# Shaping a Helical Minibinder Against Thioredoxin

How can a binder cover nonpolar side chains when they lie among acids and amides that are costly to strip of water? This site on thioredoxin from Actinomycetes posed that problem, with a tryptophan, isoleucines and a proline set among charged and polar groups. No experiments were involved: all structures and binding outcomes were computational predictions.

Target sequence: MAGTVIDVTDADFEARVVKGTGPVPAVFRAEWSDVCRALDPVLVDVAKEYSGRLTVARLDIDESPTTTQKYGINQIPTLHVFKGGRIAGTWIGPANKARVVALVTPHL

Starting binder sequence: SVKEANKKADEEDFAMRKRLIKILGKAVDRFIEKNPELKQYRDQVKLAIVLSLMPYFLGRKAAREAAAQ

Structure prediction before any mutation:
């Protein structure tokens, strides 16, 4: 069973992330950021490793200004783990796989 | 209709915002190329550009929506 990273926008963030079933680590990022791009393969690995127990969501701040403003994003990458309609965990700044795993596993 | 005009304006603003971010981002890259000691600030400056443009475009969208009511 292959896990996937879903790409969300202002149009579907509420439905797929805030109201999603199970924990959703949501990653606020941009294509022009080397640090964010380095995180992309990590997100794929995590989604695959934890398939069925979490959904990894990615939001491009250039594409989705409303959600970006709503959550006060002022540094990228920013990772918020949404569970039960609330932010259950947060990491701001560069992240490797160990950091992402440490962020998401308490909420599985 | 007003809803169709607003949808077109939203699409045009979105395209303009993306183009502006791209143009300004390239300008930042060119400046960093000539001043490589500032390379570590590239993402921070680009982020500031993106965040500074949000109120303008979000305000325009909100104004169109308010006028349509």
């Amino acid at each position: 069973m292959a896990g996937t990273v879903i790409d969300v926008t202002d149009a579907d963030f509420e439905a797929r992330v805030v109201k999603g079933t199970g924990p959703v680590p949501a990653v606020f990022r941009a294509e022009w950021s080397d640090v964010c791009r380095a995180l992309d393969p990590v997100l794929v690995d995590v989604a695959k490793e934890y398939s069925g127990r979490l959904t990894v969501a990615r939001l491009d701040i250039d594409e989705s200004p409303t959600t970006t403003q709503k959550y006060g994003i002022n540094q990228i990458p920013t990772l918020h783990v949404f569970k039960g309609g609330r932010i259950a965990g947060t990491w701001i700044g560069p992240a490797n796989k160990a950091r992402v795993v440490a962020l998401v596993t308490p909420h599985l | 209709s007003v809803k169709e005009a607003n949808k077109k304006a939203d699409e045009e603003d979105f395209a303009m915002r993306k183009r502006l971010i791209k143009i300004l981002g390239k300008a930042v890259d060119r400046f960093i190329e000539k001043n490589p000691e500032l390379k570590q600030y590239r993402d921070q400056v680009k982020l500031a550009i993106v965040l500074s443009l949000m109120p303008y475009f979000l305000g325009r969208k909100a104004a169109r929506e308010a006028a349509a009511q």

The 69-residue binder met the target with two helices. Helix 1 faced target D62, E63 and P65, while helix 2 reached from target W32, past I61, to T68 and Q69. Each step was made on, and compared with, the current lead, meaning the best design up to that point.

## Step 1: I32V

Binder I32, in helix 1, had no persistent contact with the target. The predicted outcome of shortening it to valine was a wash, and I32 stayed. Valine made no lasting contact either, so the missing carbon probably mattered little.

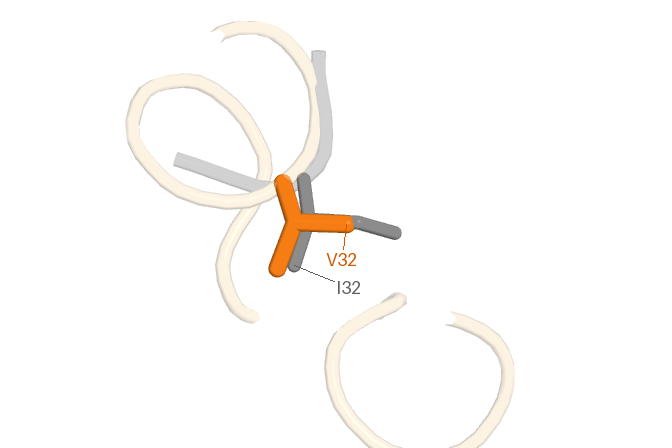
I32V is shown with the old side chain gray and the new one orange; target residues, blue in close-ups, are too distant to appear. These views use one predicted model apiece and draw its polar contacts as dashes; only those that persist from model to model count as bonds in the text.

## Step 2: F14M and R17Y

In helix 1, F14 rested against target E63, while R17 touched target P65 and hydrogen-bonded to the D62 backbone. The double variant's affinity was estimated to be higher, and it became the current lead. M14 lay against target P65, and Y17 covered target D62 and P65 while bonding to the I61 backbone. Better coverage of the nonpolar proline ring may have helped, though neither substitution could be credited alone.

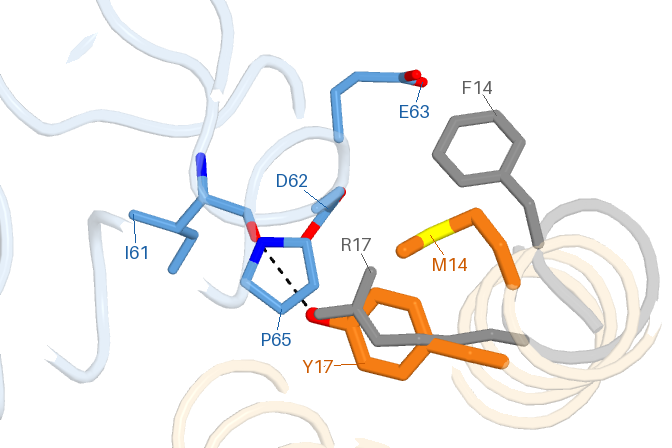
F14M and R17Y are shown with target I61, D62, E63 and P65.

## Step 3: L58Q

L58, in helix 2, lay across target P65, T66 and Q69. With glutamine there, modelled binding deteriorated, so leucine was retained. Q58 hydrogen-bonded to target T66 but lost P65, suggesting that a bond water could also supply was poor compensation for nonpolar packing.

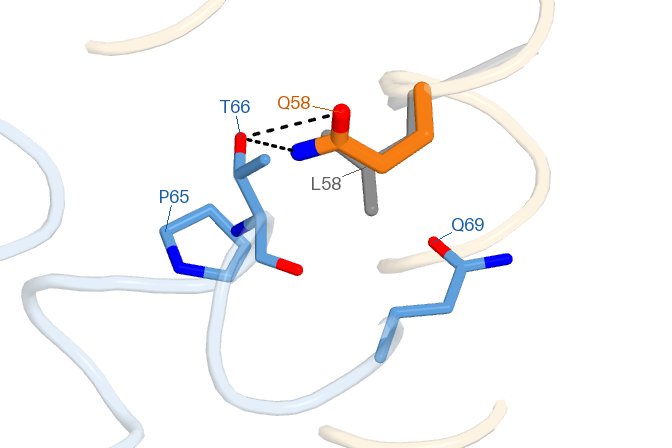
L58Q is shown with target P65, T66 and Q69.

## Step 4: I21K

I21, in helix 1, leaned on target D62. With lysine in its place, the binder was expected to underperform the current lead and was set aside. K21 formed a salt bridge with D62, but binder Y17 lost its contacts with target I61 and D62, and binder K18 its packing against target E63. The new charge pair apparently did not repay the disturbance nearby.

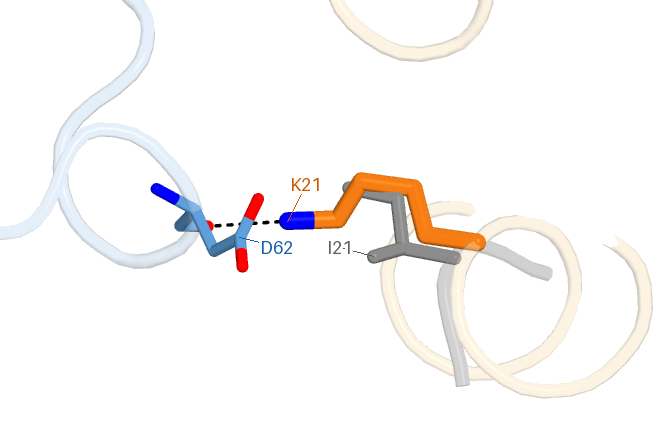
I21K is shown beside target D62.

## Step 5: Y17M

Binder Y17 touched target D62 and P65 and bonded to the I61 backbone. With methionine, predicted affinity held steady, and the current lead kept tyrosine. M17 retained only the P65 contact, which suggested that tyrosine's hydrogen bond was dispensable.

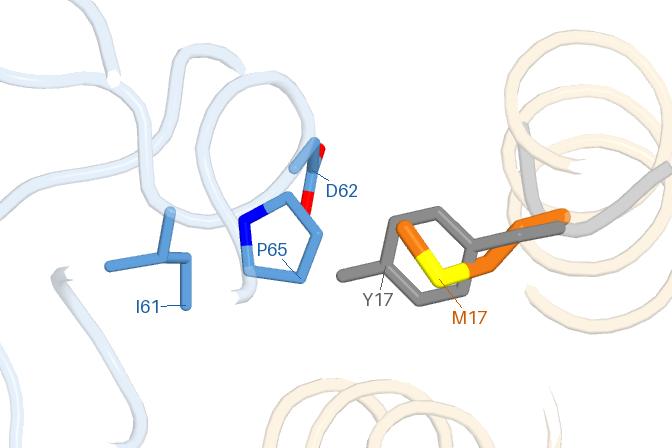
Y17M is shown with target I61, D62 and P65.

## Step 6: K18Q and R42L

K18, in helix 1, formed a salt bridge with target E63, and R42, in helix 2, bonded to the backbone of target W32. The computed outcome of replacing both was a loss, and neither substitution was kept. Q18 only grazed target D62 and E63, as L42 did W32. Removing two positive charges beside an acidic surface plausibly hurt, although their shares could not be separated.

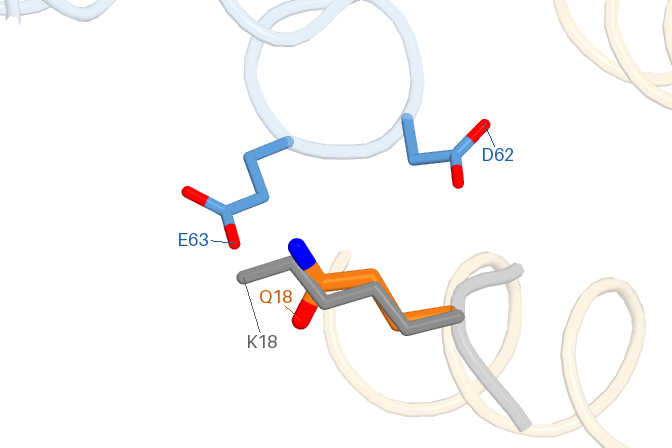
K18Q is shown with target D62 and E63.

## Step 7: R42M

Here binder R42, the partner of the target W32 backbone, was replaced alone. Affinity was estimated to be lower than that of the current lead, so arginine stayed. Methionine could not donate the hydrogen bond and scarcely reached W32, while binder Y17 and I21 lost their packing against target D62. Arginine may therefore have helped position the whole binder.

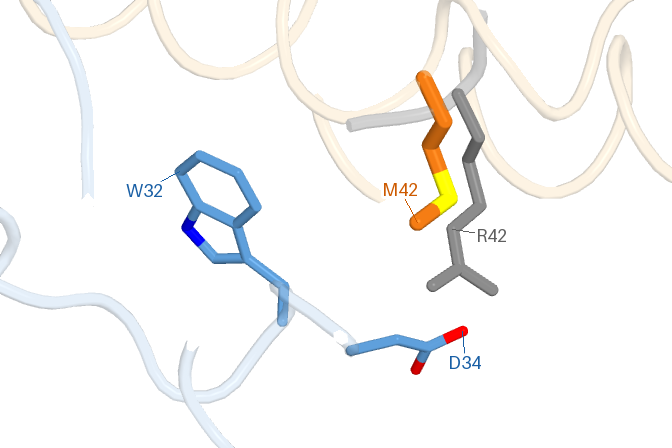
R42M is shown with target W32 and D34.

## Step 8: M14L and V50F

Binder M14 touched target P65, and V50, in helix 2, sat against target I61. For the double variant, predicted binding deteriorated sharply, and both substitutions were dropped. L14 still met P65, whereas F50 spread over target I61, D62 and T68, and binder Y17 and L47 lost contacts. The large ring may have wedged the surfaces apart, but a cost from L14 could not be excluded.

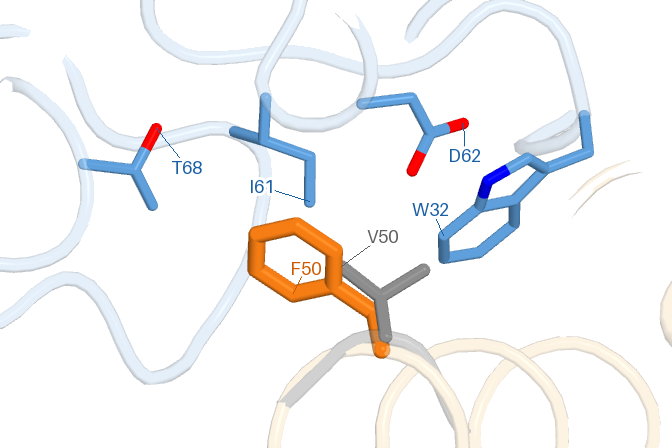
V50F is shown with target W32, I61, D62 and T68.

## Step 9: D43P and V50Y

In helix 2, D43 touched target W32 and bonded to the backbone of the like-charged target D34, while V50 met target I61. With proline and tyrosine there, the binder was expected to fall far behind the current lead, which stood. No reliable binding arrangement emerged, so contacts could not explain the result. Proline can disrupt a helix and tyrosine might have crowded the interface, but both explanations were conjecture.

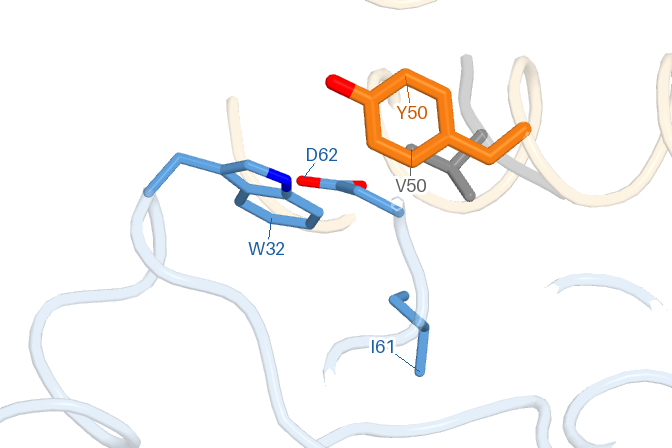
V50Y is shown with target W32, I61 and D62.

## Step 10: I21Y

Binder I21, still against target D62, was exchanged for tyrosine. Computed affinity declined steeply, and isoleucine remained. Y21 also touched D62, but binder Y17 lost its hold on target I61 and D62, and binder L47 left target W32. Since Y17M had shed the same Y17 contacts harmlessly, a broader misfit of the bulky ring seemed likelier than the loss of one bond.

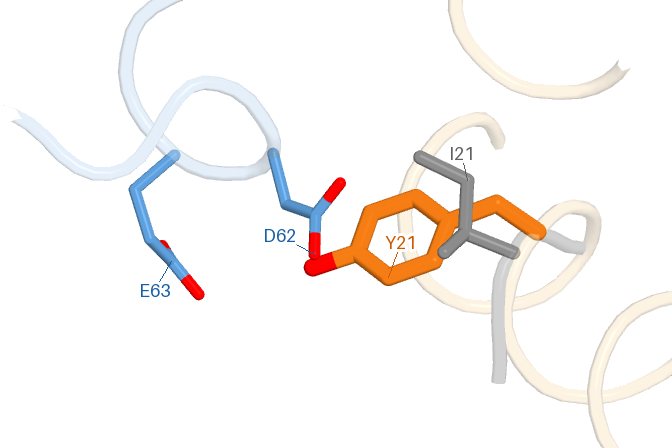
I21Y is shown with target D62 and E63.

## Step 11: M54R

M54, in helix 2, lay against target P65 and T68. The predicted outcome for arginine was a gain, and this variant became the current lead. R54 kept both contacts, reached target Q69, and hydrogen-bonded to target T68, N74 and the I73 backbone. Arginine probably suited this mixed surface because its hydrocarbon stem preserved packing while its guanidinium tip donated bonds to several oxygens.

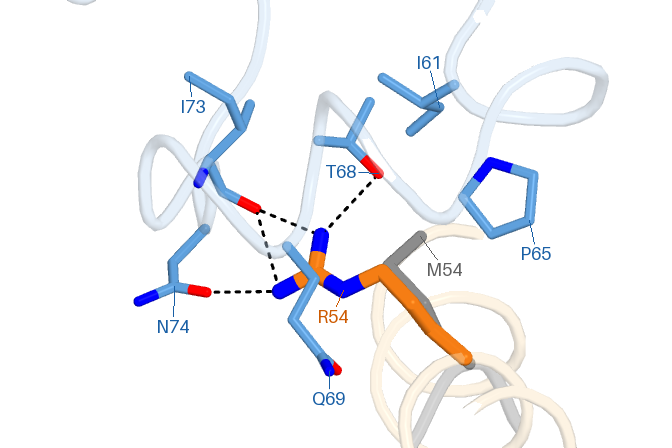
M54R is shown with target I61, P65, T68, Q69, I73 and N74.

## Step 12: K46R and L47Y

In helix 2, K46 rested on target W32, while L47 now only brushed target W32, I61, N74 and Q75. The variant's affinity was estimated to be close to that of the current lead, which was kept. R46 stayed on W32, and Y47 packed against target I61, I73, N74 and Q75 and bonded to the I73 backbone. Binder V50 and Y17 both lost contact with I61, however, so gains and losses may have cancelled.

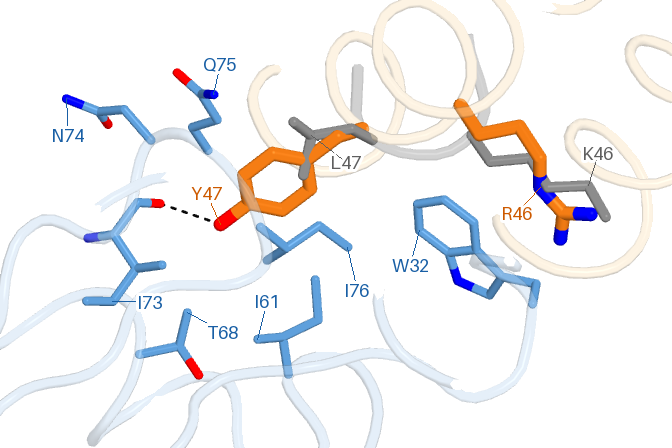
K46R and L47Y are shown with target W32, I61, T68 and I73 through I76.

## Step 13: I21H and R42H

Binder I21 touched target D62, while binder R42 bonded to the target W32 backbone and now also paired with target D34. With histidine at both positions, modelled binding deteriorated greatly, and the pair was discarded. H21 hardly reached D62, and H42 lay against W32 without the hydrogen bond or salt bridge. Histidine, being polar and mostly uncharged, was probably a poor stand-in at one or both sites.

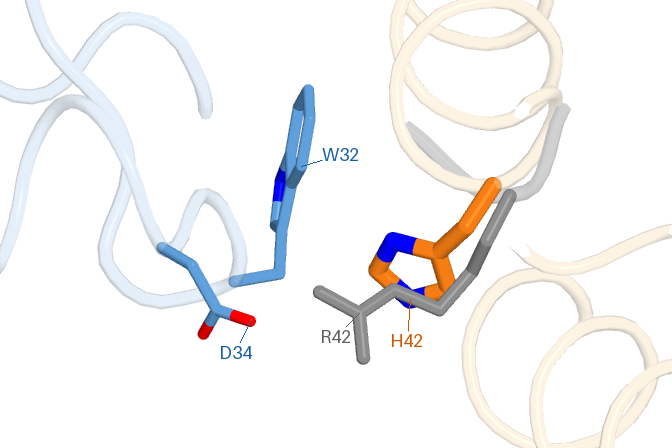
R42H is shown with target W32 and D34.

## Step 14: M14F and P55S

Binder M14 touched target P65, and P55, in helix 2, skimmed target Q69. With phenylalanine restored and serine introduced, the binder was predicted to outbind the current lead, and it took over. F14 spanned target E63 and P65, S55 remained marginal to Q69, and binder R54 gained a bond to the target T68 backbone. Wider aromatic coverage, a more regular helix without proline, or both could have been responsible.

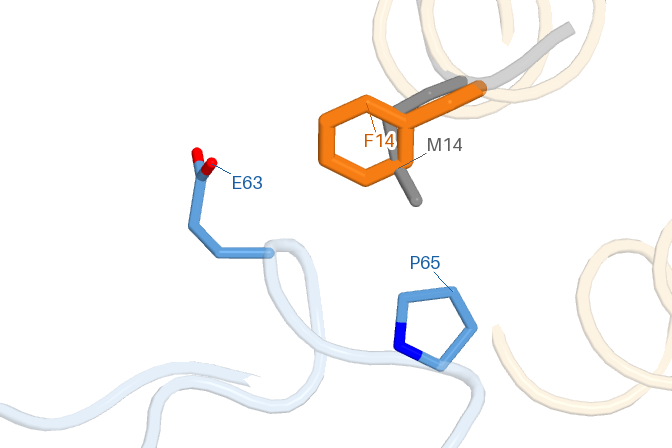
M14F is shown with target E63 and P65.

## Step 15: I21K and R54E

Binder I21 met target D62, and binder R54 held its hydrogen bonds to target T68, I73 and N74. For the double variant, predicted affinity declined severely, leaving the current lead in place. K21 again paired with D62, but E54 kept only a contact with target P65, and binder K18 lost its salt bridge to target E63. Glutamate could not donate arginine's bonds, which probably added to the penalty seen earlier for I21K alone.

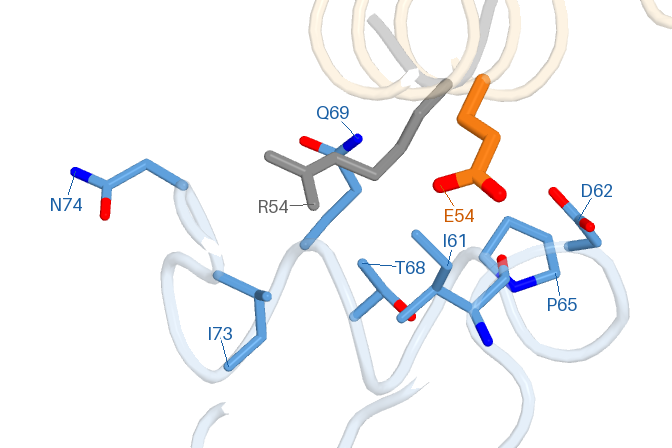
R54E is shown with target I61, D62, P65, T68, Q69, I73 and N74.

## Step 16: F14W and L47K

Binder F14 covered target E63 and P65, and binder L47 lay against target W32. The computed outcome was a large loss, and neither substitution was adopted. The variant could not be placed on the target with confidence, leaving no contacts to interpret. An oversized ring at position 14 or a buried charge at 47 remained possible causes.

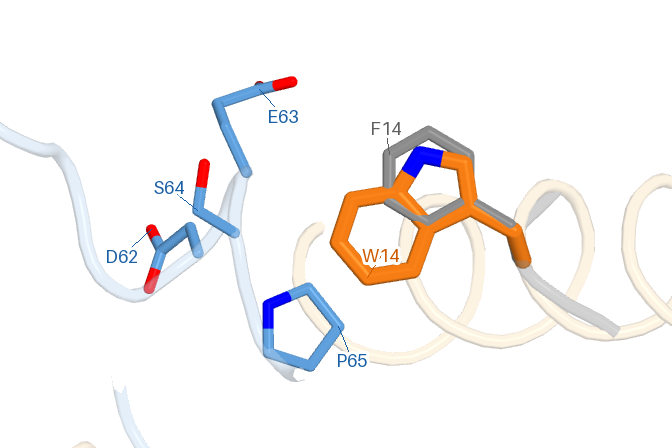
F14W is shown laid onto the earlier design's pose, with target D62, E63, S64 and P65.

## The final design: R17Y, M54R and P55S

The best design came from step 14 and was predicted to bind far better than the start, with a confidently modelled interface. It carried three net substitutions, because position 14 had returned to phenylalanine.

Final binder sequence: SVKEANKKADEEDFAMYKRLIKILGKAVDRFIEKNPELKQYRDQVKLAIVLSLRSYFLGRKAAREAAAQ

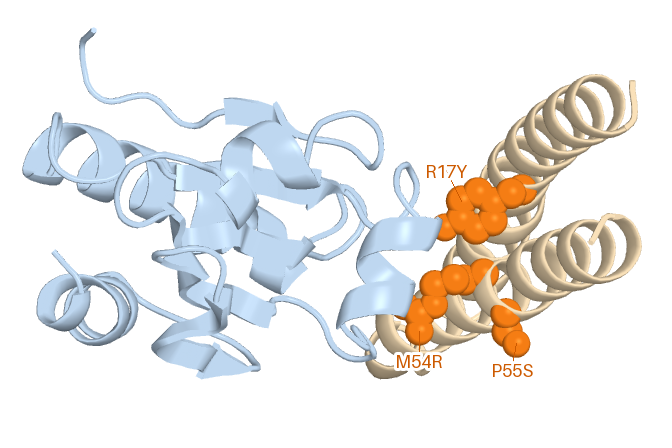
The final complex is shown with the target pale blue, the binder pale orange, and side chains that differ from the start as orange spheres.

## What this target wanted from a binder

The predictions favored nonpolar cover around target P65, supplied by binder F14, L58 and either tyrosine or methionine at 17. They also favored arginine at binder position 54, donating hydrogen bonds to target T68, I73 and N74. Positive side chains met the target's acids, with binder R42 beside D34 and binder K18 beside E63, although K18 was never changed alone. Binder D43, K46 and L47 surrounded target W32, and arginine at 46 with tyrosine at 47 was tolerated. Serine at binder position 55 was favored over proline, but was tested only together with F14.

Compact aliphatic side chains fared best at binder positions 21 and 50. The predictions argued against lysine or tyrosine at 21, methionine at 42 and glutamine at 58. Paired substitutions also cast suspicion on aromatic rings at 50, glutamate at 54, proline at 43, tryptophan at 14 and lysine at 47. Overall, they favored adding polar bonds while keeping the nonpolar cover over the target's proline and the fit of neighboring side chains.